Scientist: The starting design is an antibody Fv against a DUF3224 domain-containing protein from Alteromonadales.

The target sequence is: MTATGTFEVDLSPQKDEAAPVGRMLIDKTYQGDLVGKGIGQMISKRTDNGVAVYFAIEEFEGTLQGKSGTFTLLHNGKMSAEVQSLDITILEGSASGELTGLTGAMRIIQQDGKHSYELDFEL

The starting design is: VH: EVQLVESGGGLVQPGGSLKLSCAASGFTFSDYDMNWVRQAPGKGLEWVARIGSKASNYDTYYADSVKDRFTISRDDSKNTAYLQMNNLKTEDTAVYYCARDLYGDDDKFDYWGQGTLVTVSS VL: QTVVTQEPSLTVSPGGTVTLTCGSSTGVLIEFMLFNWVQQKPGQAPRGLIGSTLFRISGTPARFSGSLLGGKAALTLSGVQPEDEAEYYCLLQGGVTRVFGGGTKLTVL

In silico complex, binder last:
């Protein structure tokens, strides 16, 4: 099954004098087949020659096609020389409520500052 | 005190060459990437070239508009960055600024020089 | 070819609040994009205001703040002063390339 829509995202850097990597709070508002909030923590590293990685754990709360619950998304993003990849998966066993047993993967499309998602899922 | 001072600008005919210098002081020069940014009269800023720090093995990058005509270089023993400009065109007429870029994810483009004018005209 | 888009001009009264925006045509994920804000007053060299999207560079007045808003970088001036009249450039760092926006001319009236 496929869920589609858009989201708004705010990234807030977190000050942490002891942390060796960048840290940000992710705040998403989902619209479309997902309706709700995603709150995540992101860590990242960039090299001077333009290689970058980020990892995040995002907690979603809301509805998926009218079914209420929560679930966890795992992000693994990489970039090298303007070529990028992003794997986003639902953490197995994380889903609650009417979404219990949810599994899947999300793809993000960014164009002209707008963010769209496609969630391929099984419930 | 961080200072960047550009020099080497002037009047040159189309097809000519110039070499710009950016003398740096007040910081550990080898830790920073160095950039050239230009501004045509009455226009906005345009990034031209970047040369990486010692930690980035001095890798170089260019805007498409200057690729194969301009060469960025640096001499860390003299705390100086350079821009060799060949086959100059009238559209290269601009004030050329150097700016430092901090290694890694930290502050970017914090300090700029005052610029040097390059005029390409017959 | 990446295009960075800014409002060409904005006007604000002294003491007012204004937000300048910076959008990108690139498909680079926002998590990998870094935005810098650069101020240029008439007849002067540019200076950095905001680095790494959100961080005031040393010497930047507290009335300037950087943020991400709806997938765009934003520069907000709260309590605008007459000396803030300038051109403001957004700089996108999305890898090895650097791309300036066209600049926003801020008029304080």
């Amino acid at each position: 099954m496929t869920a589609t829509g858009t989201f708004e995202v705010d990234l807030s850097p977190q000050k942490d004098e002891a942390a060796p990597v960048g840290r940000m709070l992710i705040d998403k508002t989902y619209q479309g087949d997902l309706v709700g909030k995603g709150i995540g923590q992101m860590i990242s590293k960039r090299t001077d020659n333009g290689v970058a990685v980020y990892f995040a754990i995002e907690e979603f709360e809301g509805t998926l096609q009218g079914k209420s619950g929560t679930f966890t998304l795992l992000h693994n993003g990489k970039m090298s020389a303007e070529v990028q990849s992003l794997d986003i998966t639902i953490l197995e066993g994380s889903a609650s409520g009417e979404l219990t047993g949810l599994t899947g993967a999300m793809r993000i499309i960014q164009q002209d500052g707008k963010h769209s998602y496609e969630l391929d899922f099984e419930l | 005190e961080v200072q960047l001072v550009e020099s080497g600008g002037g009047l040159v005919q189309p097809g000519g060459s110039l070499k710009l210098s950016c003398a740096a002081s007040g910081f550990t020069f080898s830790d920073y990437d160095m950039n050239w940014v230009r501004q045509a009269p009455g226009k906005g800023l345009e990034w031209v070239a970047r040369i990486g720090s010692k930690a980035s093995n001095y890798d170089t990058y260019y805007a498409d508009s200057v690729k194969d005509r301009f060469t960025i270089s640096r001499d860390d023993s003299k705390n100086t960055a350079y821009l060799q400009m060949n086959n100059l065109k009238t559209e290269d007429t601009a004030v050329y600024y150097c700016a430092r870029d901090l290694y890694g994810d930290d502050d970017k483009f914090d300090y700029w020089g005052q610029g040097t004018l390059v005029t390409v005209s017959s | 070819q990446t295009v960075v888009t800014q409002e060409p001009s904005l006007t604000v009264s002294p003491g007012g609040t204004v937000t300048l925006t910076c959008g990108s045509s690139t498909g680079v994920l926002i998590e990998f994009m870094l935005f810098n804000w650069v101020q240029q007053k008439p007849g002067q060299a540019p200076r950095g205001l905001i680095g790494s999207t959100l961080f005031r560079i040393s010497g930047t007045p507290a009335r300037f703040s950087g943020s991400l808003l709806g997938g765009k970088a934003a520069l907000t001036l709260s309590g605008v002063q007459p000396e803030d009249e300038a051109e403001y450039y957004c700089l996108l760092q999305g890898g090895v390339t650097r791309v300036f926006g066209g600049g926003t001319k801020l008029t304080v009236l």

How does it sit?

Colleague: Nothing here is measured; structures and outcomes alike are computed predictions. Numbering runs sequentially along each chain, and residues without a VH or VL label are the target's.

CDR-L1 lies across the target's strands. VL Phe32 rests against Ala52, Val53, Tyr54, Gly77, Lys78 and Met79, while the loop's backbone hydrogen-bonds to Arg46, Gln84 and Gln110. CDR-L2 reaches Pro13, CDR-L3 reaches Glu82, and the VH contacts centre on Asp48.

Scientist: What about VL Val28Asn/Phe55Tyr? The valine's backbone hydrogen-bonds to Gln110, and the phenylalanine, in CDR-L2, grazes Lys15.

Colleague: That variant is inferior to the start by the score. It has no reliable pose, so contacts cannot explain the result. Both substitutions add polarity, which may be unwelcome at either site.

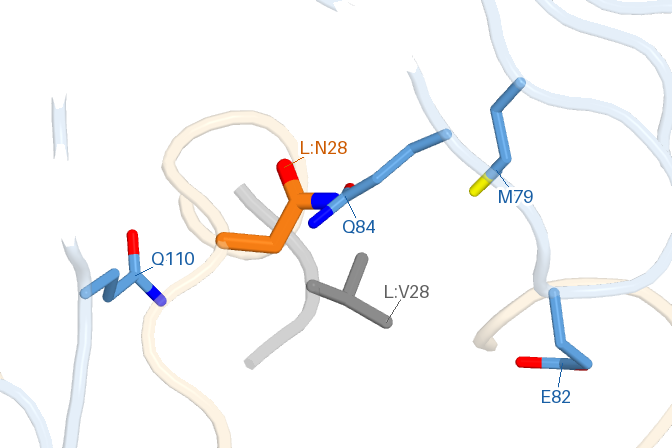
VL Val28Asn is overlaid on the earlier pose, with the old side chain gray, the new one orange, and target Met79, Glu82, Gln84 and Gln110 blue. Each close-up shows one of several predicted models, with close polar atoms joined by dashes; a bond that most other predictions lack is treated as absent in the text.

Scientist: And VL Glu31Pro/Gly94Tyr? The glutamate lies against Met42 and Tyr54, while the glycine, in CDR-L3, just brushes Met79 and Glu82.

Colleague: By the score it is far inferior to the start. Its placement is uncertain, and the pair alone cannot show whether one substitution or their combination is responsible.

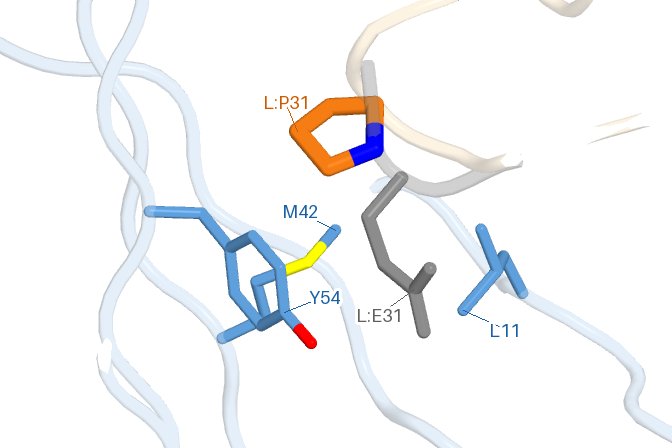
VL Glu31Pro is shown with target Leu11, Met42 and Tyr54.

Scientist: How does VH Ser56Arg/VL Phe32Glu fare? The serine, in CDR-H2, hydrogen-bonds to Asp48, and the phenylalanine covers the patch around Tyr54 and Met79.

Colleague: It comes out far inferior, with no dependable pose. Putting a carboxylate on a largely nonpolar patch is plausibly costly, though the bulky arginine could contribute too.

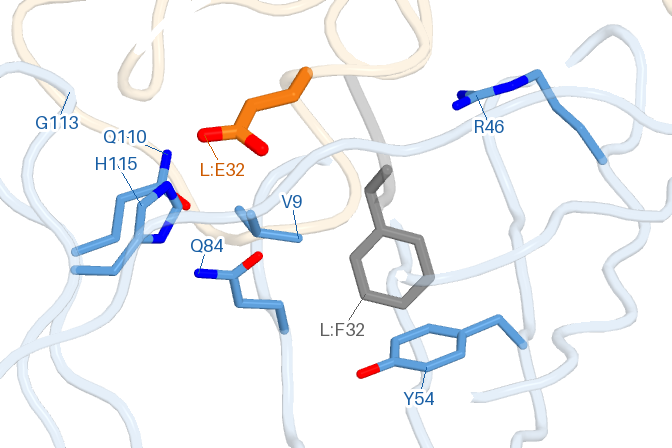
VL Phe32Glu is overlaid on the earlier pose, with target residues including Arg46, Tyr54, Gln84 and Gln110.

Scientist: Take VL Gly27Leu/Leu34Trp, both in CDR-L1. The glycine's backbone bonds to Gln84, and the leucine leans on Arg46.

Colleague: This is inferior by the score, so the start remains the best design so far. The new contacts are unresolved, but both substitutions add bulk, which might crowd the loop.

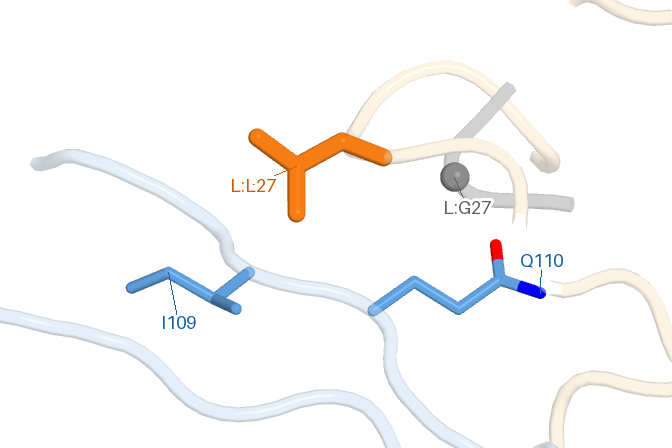
VL Gly27Leu appears with target Ile109 and Gln110.

Scientist: What does VL Gly94Tyr do alone, replacing that glycine at the edge of Met79 and Glu82?

Colleague: It is far superior by the score and is carried forward. The tyrosine itself only skims Met79, but VH Arg50 gains a salt bridge with Asp48, and VL Val96 meets Asn49. The benefit may therefore be indirect: replacing a flexible glycine could settle CDR-L3 and adjust how both chains sit.

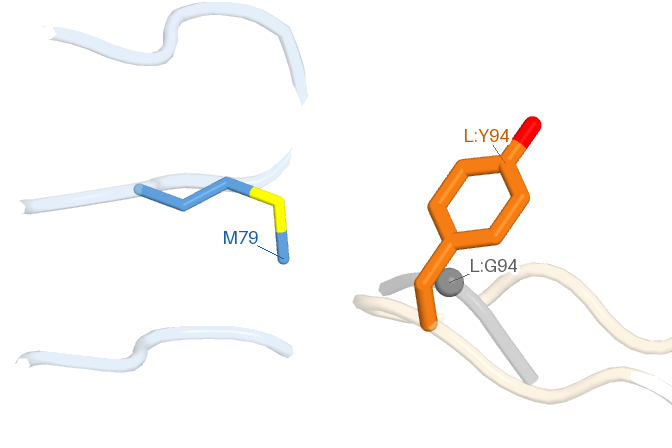
VL Gly94Tyr is drawn beside target Met79.

Scientist: What of VH Tyr103Ser/VL Phe32Trp? The tyrosine, in CDR-H3, rests on Asp48, and the phenylalanine still occupies its patch.

Colleague: Against the best design so far, it is far inferior, and no pose can be trusted. Tryptophan may be too large for the patch, serine may give up useful packing, or both.

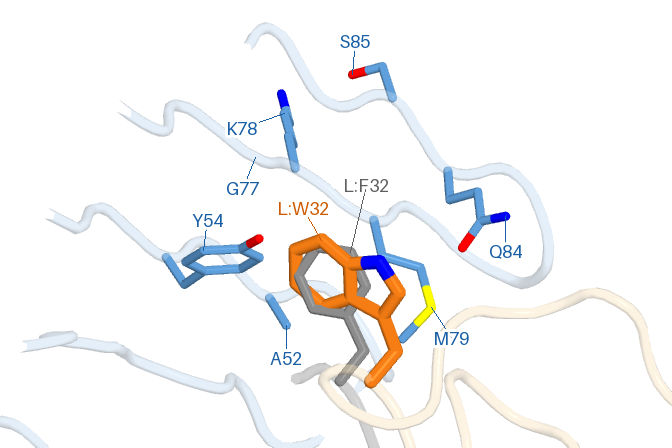
VL Phe32Trp is shown among target residues including Ala52, Tyr54, Gly77 and Met79.

Scientist: Consider VL Ile30Leu/Leu54Ala. The isoleucine contacts Leu11 and His115, with a backbone bond to Gln110; the CDR-L2 leucine touches Ser12 and Pro13.

Colleague: Superior by the score, this becomes the best design so far. VL Leu30 keeps Leu11 and Gln110 but leaves His115, and VL Ala54 keeps Pro13. In the framework, VL Leu68 gains a backbone-to-backbone hydrogen bond with Leu11, and VL Leu69 meets Asp10. Perhaps the reshaped side chains let the framework approach that strand, though neither can be credited alone.

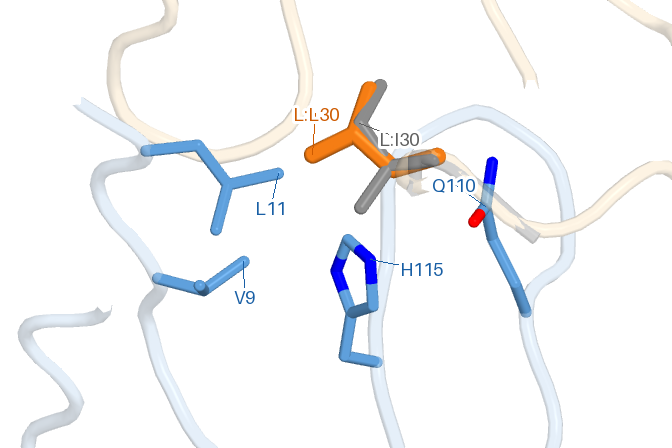
VL Ile30Leu appears with target Val9, Leu11, Gln110 and His115.

Scientist: And VH Ser56Tyr/VL Leu29Tyr? The serine bonds to Asp48; the leucine sits against Leu86, its backbone bonded to Gln84.

Colleague: The score makes it far inferior. With no clear pose, I can only suggest that an aromatic ring is too bulky at one or both sites.

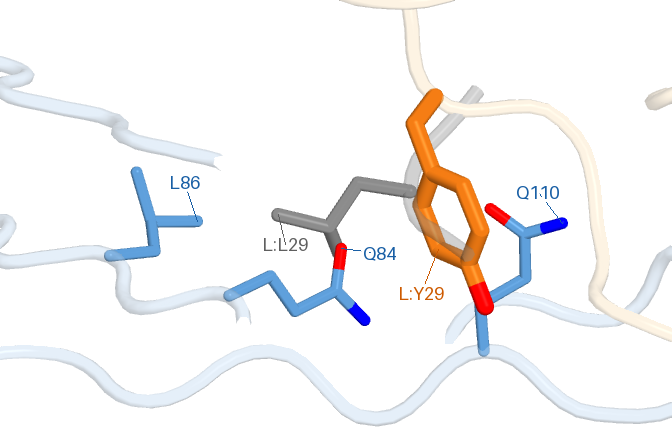
VL Leu29Tyr is overlaid on the earlier pose beside target Gln84, Leu86 and Gln110.

Scientist: How about VL Glu31Leu/Met33Asp? The glutamate touches Met42 and Tyr54 and has a backbone bond to Arg46. The methionine only grazes Arg46 and Gln110.

Colleague: That pair is far inferior by the score, and its position on the target is unsettled. Leucine looks chemically reasonable there, but its shape or the new charge nearby might disturb CDR-L1.

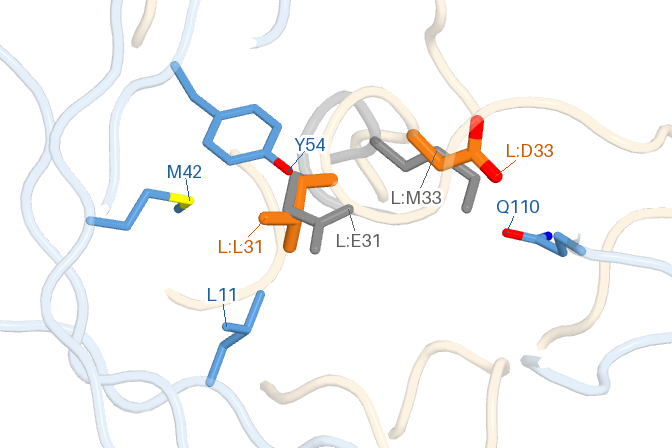
VL Glu31Leu/Met33Asp is drawn with target Leu11, Met42, Tyr54 and Gln110.

Scientist: What happens with VL Phe32Tyr/Phe55Ile? The first ring covers the Tyr54 patch, with a backbone bond to Arg46; the second now lies along Pro13, Gln14 and Lys15.

Colleague: The result is far inferior, and the pose shifts. VL Tyr32 hydrogen-bonds to Tyr54 and sits against it, Leu11 and Met42, leaving the rest of the patch. VL Ile55 has no lasting contact, VH Arg50 loses a bond to Asp48, and VL Val96 leaves Asn49. The hydroxyl may not fit the original site, although losing the other ring could also matter.

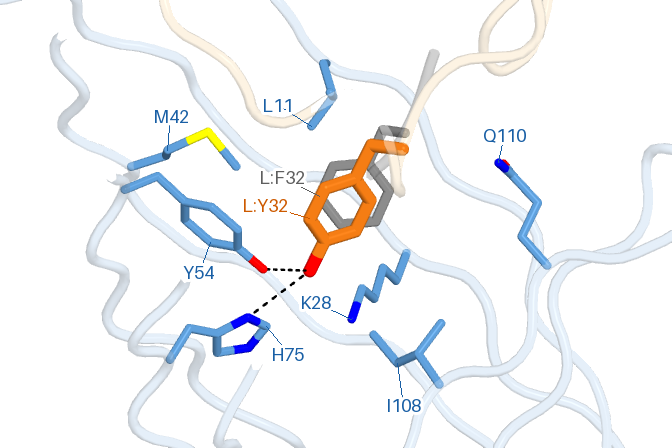
VL Phe32Tyr is shown with the old binder overlaid on the new pose, near target residues including Leu11, Met42 and Tyr54.

Scientist: And VL Glu31Pro/Leu34Ile? The glutamate still meets Met42 and Tyr54, and both old residues contact Arg46.

Colleague: This variant is superior by the score, and both substitutions are kept. The new residues preserve those contacts. VL Thr26 gains a backbone bond to Gln110 as VL Leu30 loses its own, VL Phe32 reaches Gln84, and VL Val96 gains a backbone bond to Glu82.

Proline may stiffen the loop while offering Met42 and Tyr54 an uncharged surface. Yet with VL Gly94Tyr on the starting design it is far inferior, so its effect seems to depend on the accompanying substitutions.

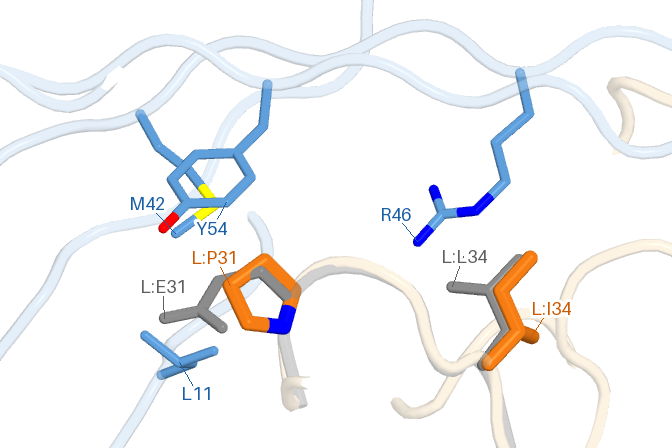
VL Glu31Pro/Leu34Ile appears with target Leu11, Met42, Arg46 and Tyr54.

Scientist: Take VH Asp106Arg/VL Phe32Pro. The CDR-H3 aspartate forms a salt bridge with Lys15, and the phenylalanine spans its patch and Gln84.

Colleague: It is far inferior to the best design so far. The binder shifts: VH Arg106 pairs with Glu17, and VL Pro32 moves to Met24, Met42 and Ser44. Other contacts form too, but VL Thr26 and VL Gly27 lose their bonds to Gln110 and Gln84. The gains apparently cannot replace the original arrangement around the ring.

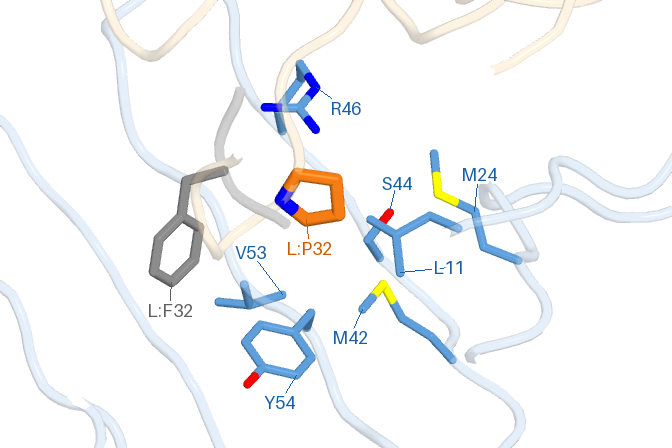
VL Phe32Pro is drawn with target residues including Met24, Met42, Ser44 and Arg46.

Scientist: What about VL Pro31Val/Val96Thr? The proline contacts Met42, Tyr54 and Arg46; the CDR-L3 valine touches Asn49 and bonds through its backbone to Glu82.

Colleague: By the score, it is inferior. VL Val31 retains the proline's contacts, but VL Thr96 only brushes its neighbours, and VL Phe32 loses Val53 and Gln84. A looser CDR-L1 or poorer CDR-L3 packing could explain it.

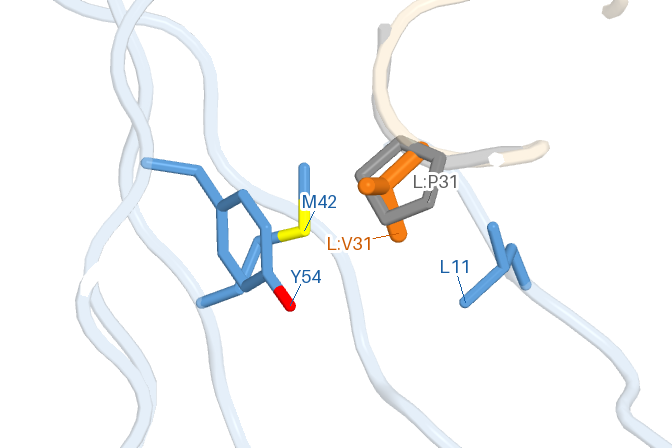
VL Pro31Val is shown beside target Leu11, Met42 and Tyr54.

Scientist: And VL Leu29Pro/Gly95Ala? The leucine nestles against Gln84, Leu86 and Ile108, with a backbone bond to Gln84. The glycine skims Gly50, Met79 and Glu82.

Colleague: That one ranks as inferior. VL Ala95 gains packing against Gly50 and Met79, but VL Pro29 keeps only Leu86, and VL Gly27 also loses Gln84. Proline has no backbone NH to donate, which may help undo this hydrogen bonding.

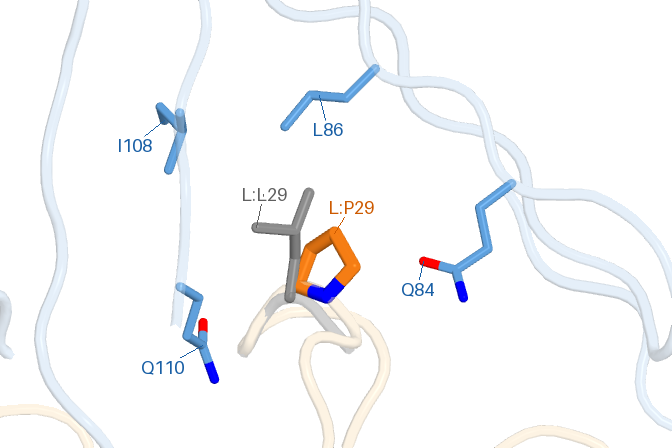
VL Leu29Pro appears with target Gln84, Leu86, Ile108 and Gln110.

Scientist: How does VL Gly27Trp do alone, given the glycine's backbone bond to Gln84?

Colleague: It is inferior by the score. Tryptophan keeps that bond and lies against Glu82 and Gln84, but VL Val96 and VL Thr97 lose their backbone bonds to Glu82. The ring probably gains its contacts at the expense of CDR-L3.

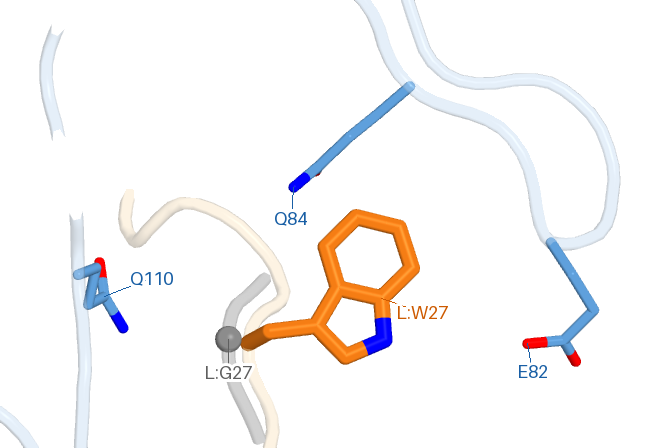
VL Gly27Trp is drawn with target Glu82, Gln84 and Gln110.

Scientist: What of VL Thr53Ser/Arg98Ala? The CDR-L2 threonine touches Pro13, while the CDR-L3 arginine has no persistent target contact.

Colleague: The score is about level, so neither is adopted. Neither new residue holds onto the target, and backbone bonds to Glu82 disappear while VL Leu68 gains Met24. These changes may be minor or may offset each other.

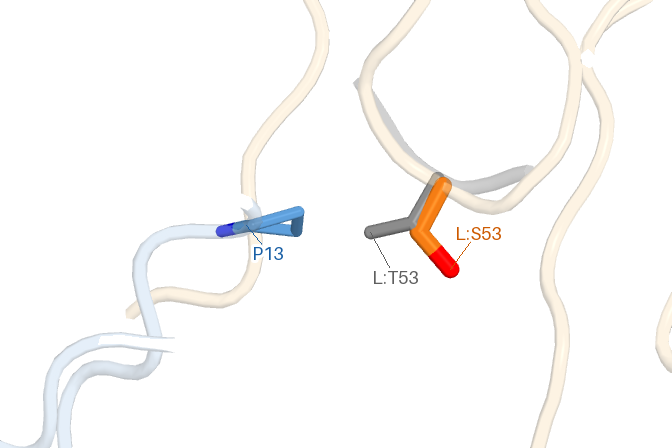
VL Thr53Ser is shown beside target Pro13.

Scientist: Which design is best overall?

Colleague: The one carrying VL Ile30Leu/Glu31Pro/Leu34Ile/Leu54Ala/Gly94Tyr, with VH unchanged. It is far superior to the start by the score, and its interface is confidently predicted.

Its sequence is: VH: EVQLVESGGGLVQPGGSLKLSCAASGFTFSDYDMNWVRQAPGKGLEWVARIGSKASNYDTYYADSVKDRFTISRDDSKNTAYLQMNNLKTEDTAVYYCARDLYGDDDKFDYWGQGTLVTVSS VL: QTVVTQEPSLTVSPGGTVTLTCGSSTGVLLPFMIFNWVQQKPGQAPRGLIGSTAFRISGTPARFSGSLLGGKAALTLSGVQPEDEAEYYCLLQYGVTRVFGGGTKLTVL

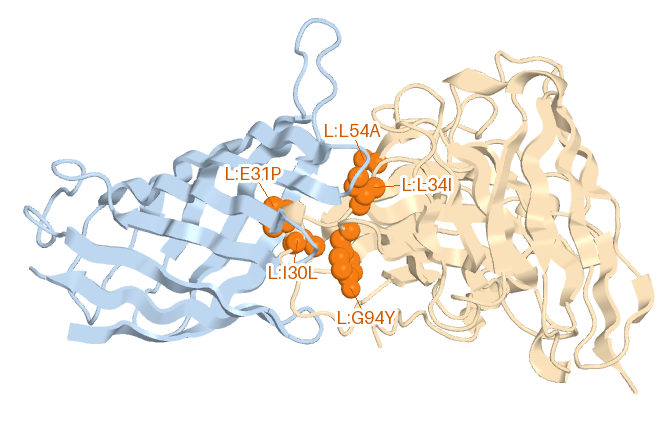
The whole final complex has the target pale blue, the binder pale orange, and side chains that differ from the start as orange spheres.

Scientist: So what does this target want from a binder?

Colleague: The predictions favor a largely nonpolar CDR-L1 whose backbone can hydrogen-bond to Arg46, Gln84 and Gln110. VL Phe32 covers the patch around Tyr54 and Met79, flanked by aliphatic side chains: VL Leu29 on Leu86 and Ile108, VL Leu30 on Leu11, VL Ile34 on Arg46 and, in this setting, VL Pro31 on Met42 and Tyr54.

Around that core they favor VL Tyr94, the only gain isolated to a single substitution, with VL Val96 and VL Thr97 bonding to Glu82. A small VL Ala54 suits Pro13, and the VL framework pairs with the backbone of Val9 and Leu11. VH Ser56 and VH Tyr103 meet Asp48, and acidic VH Asp106 complements Lys15.

They disfavor bulk at VL Gly27 and variants replacing VL Leu29 or VL Phe32, even with another aromatic, although the evidence for those two comes from paired substitutions. An added contact is not expected to strengthen binding if it displaces the loops from their existing partners.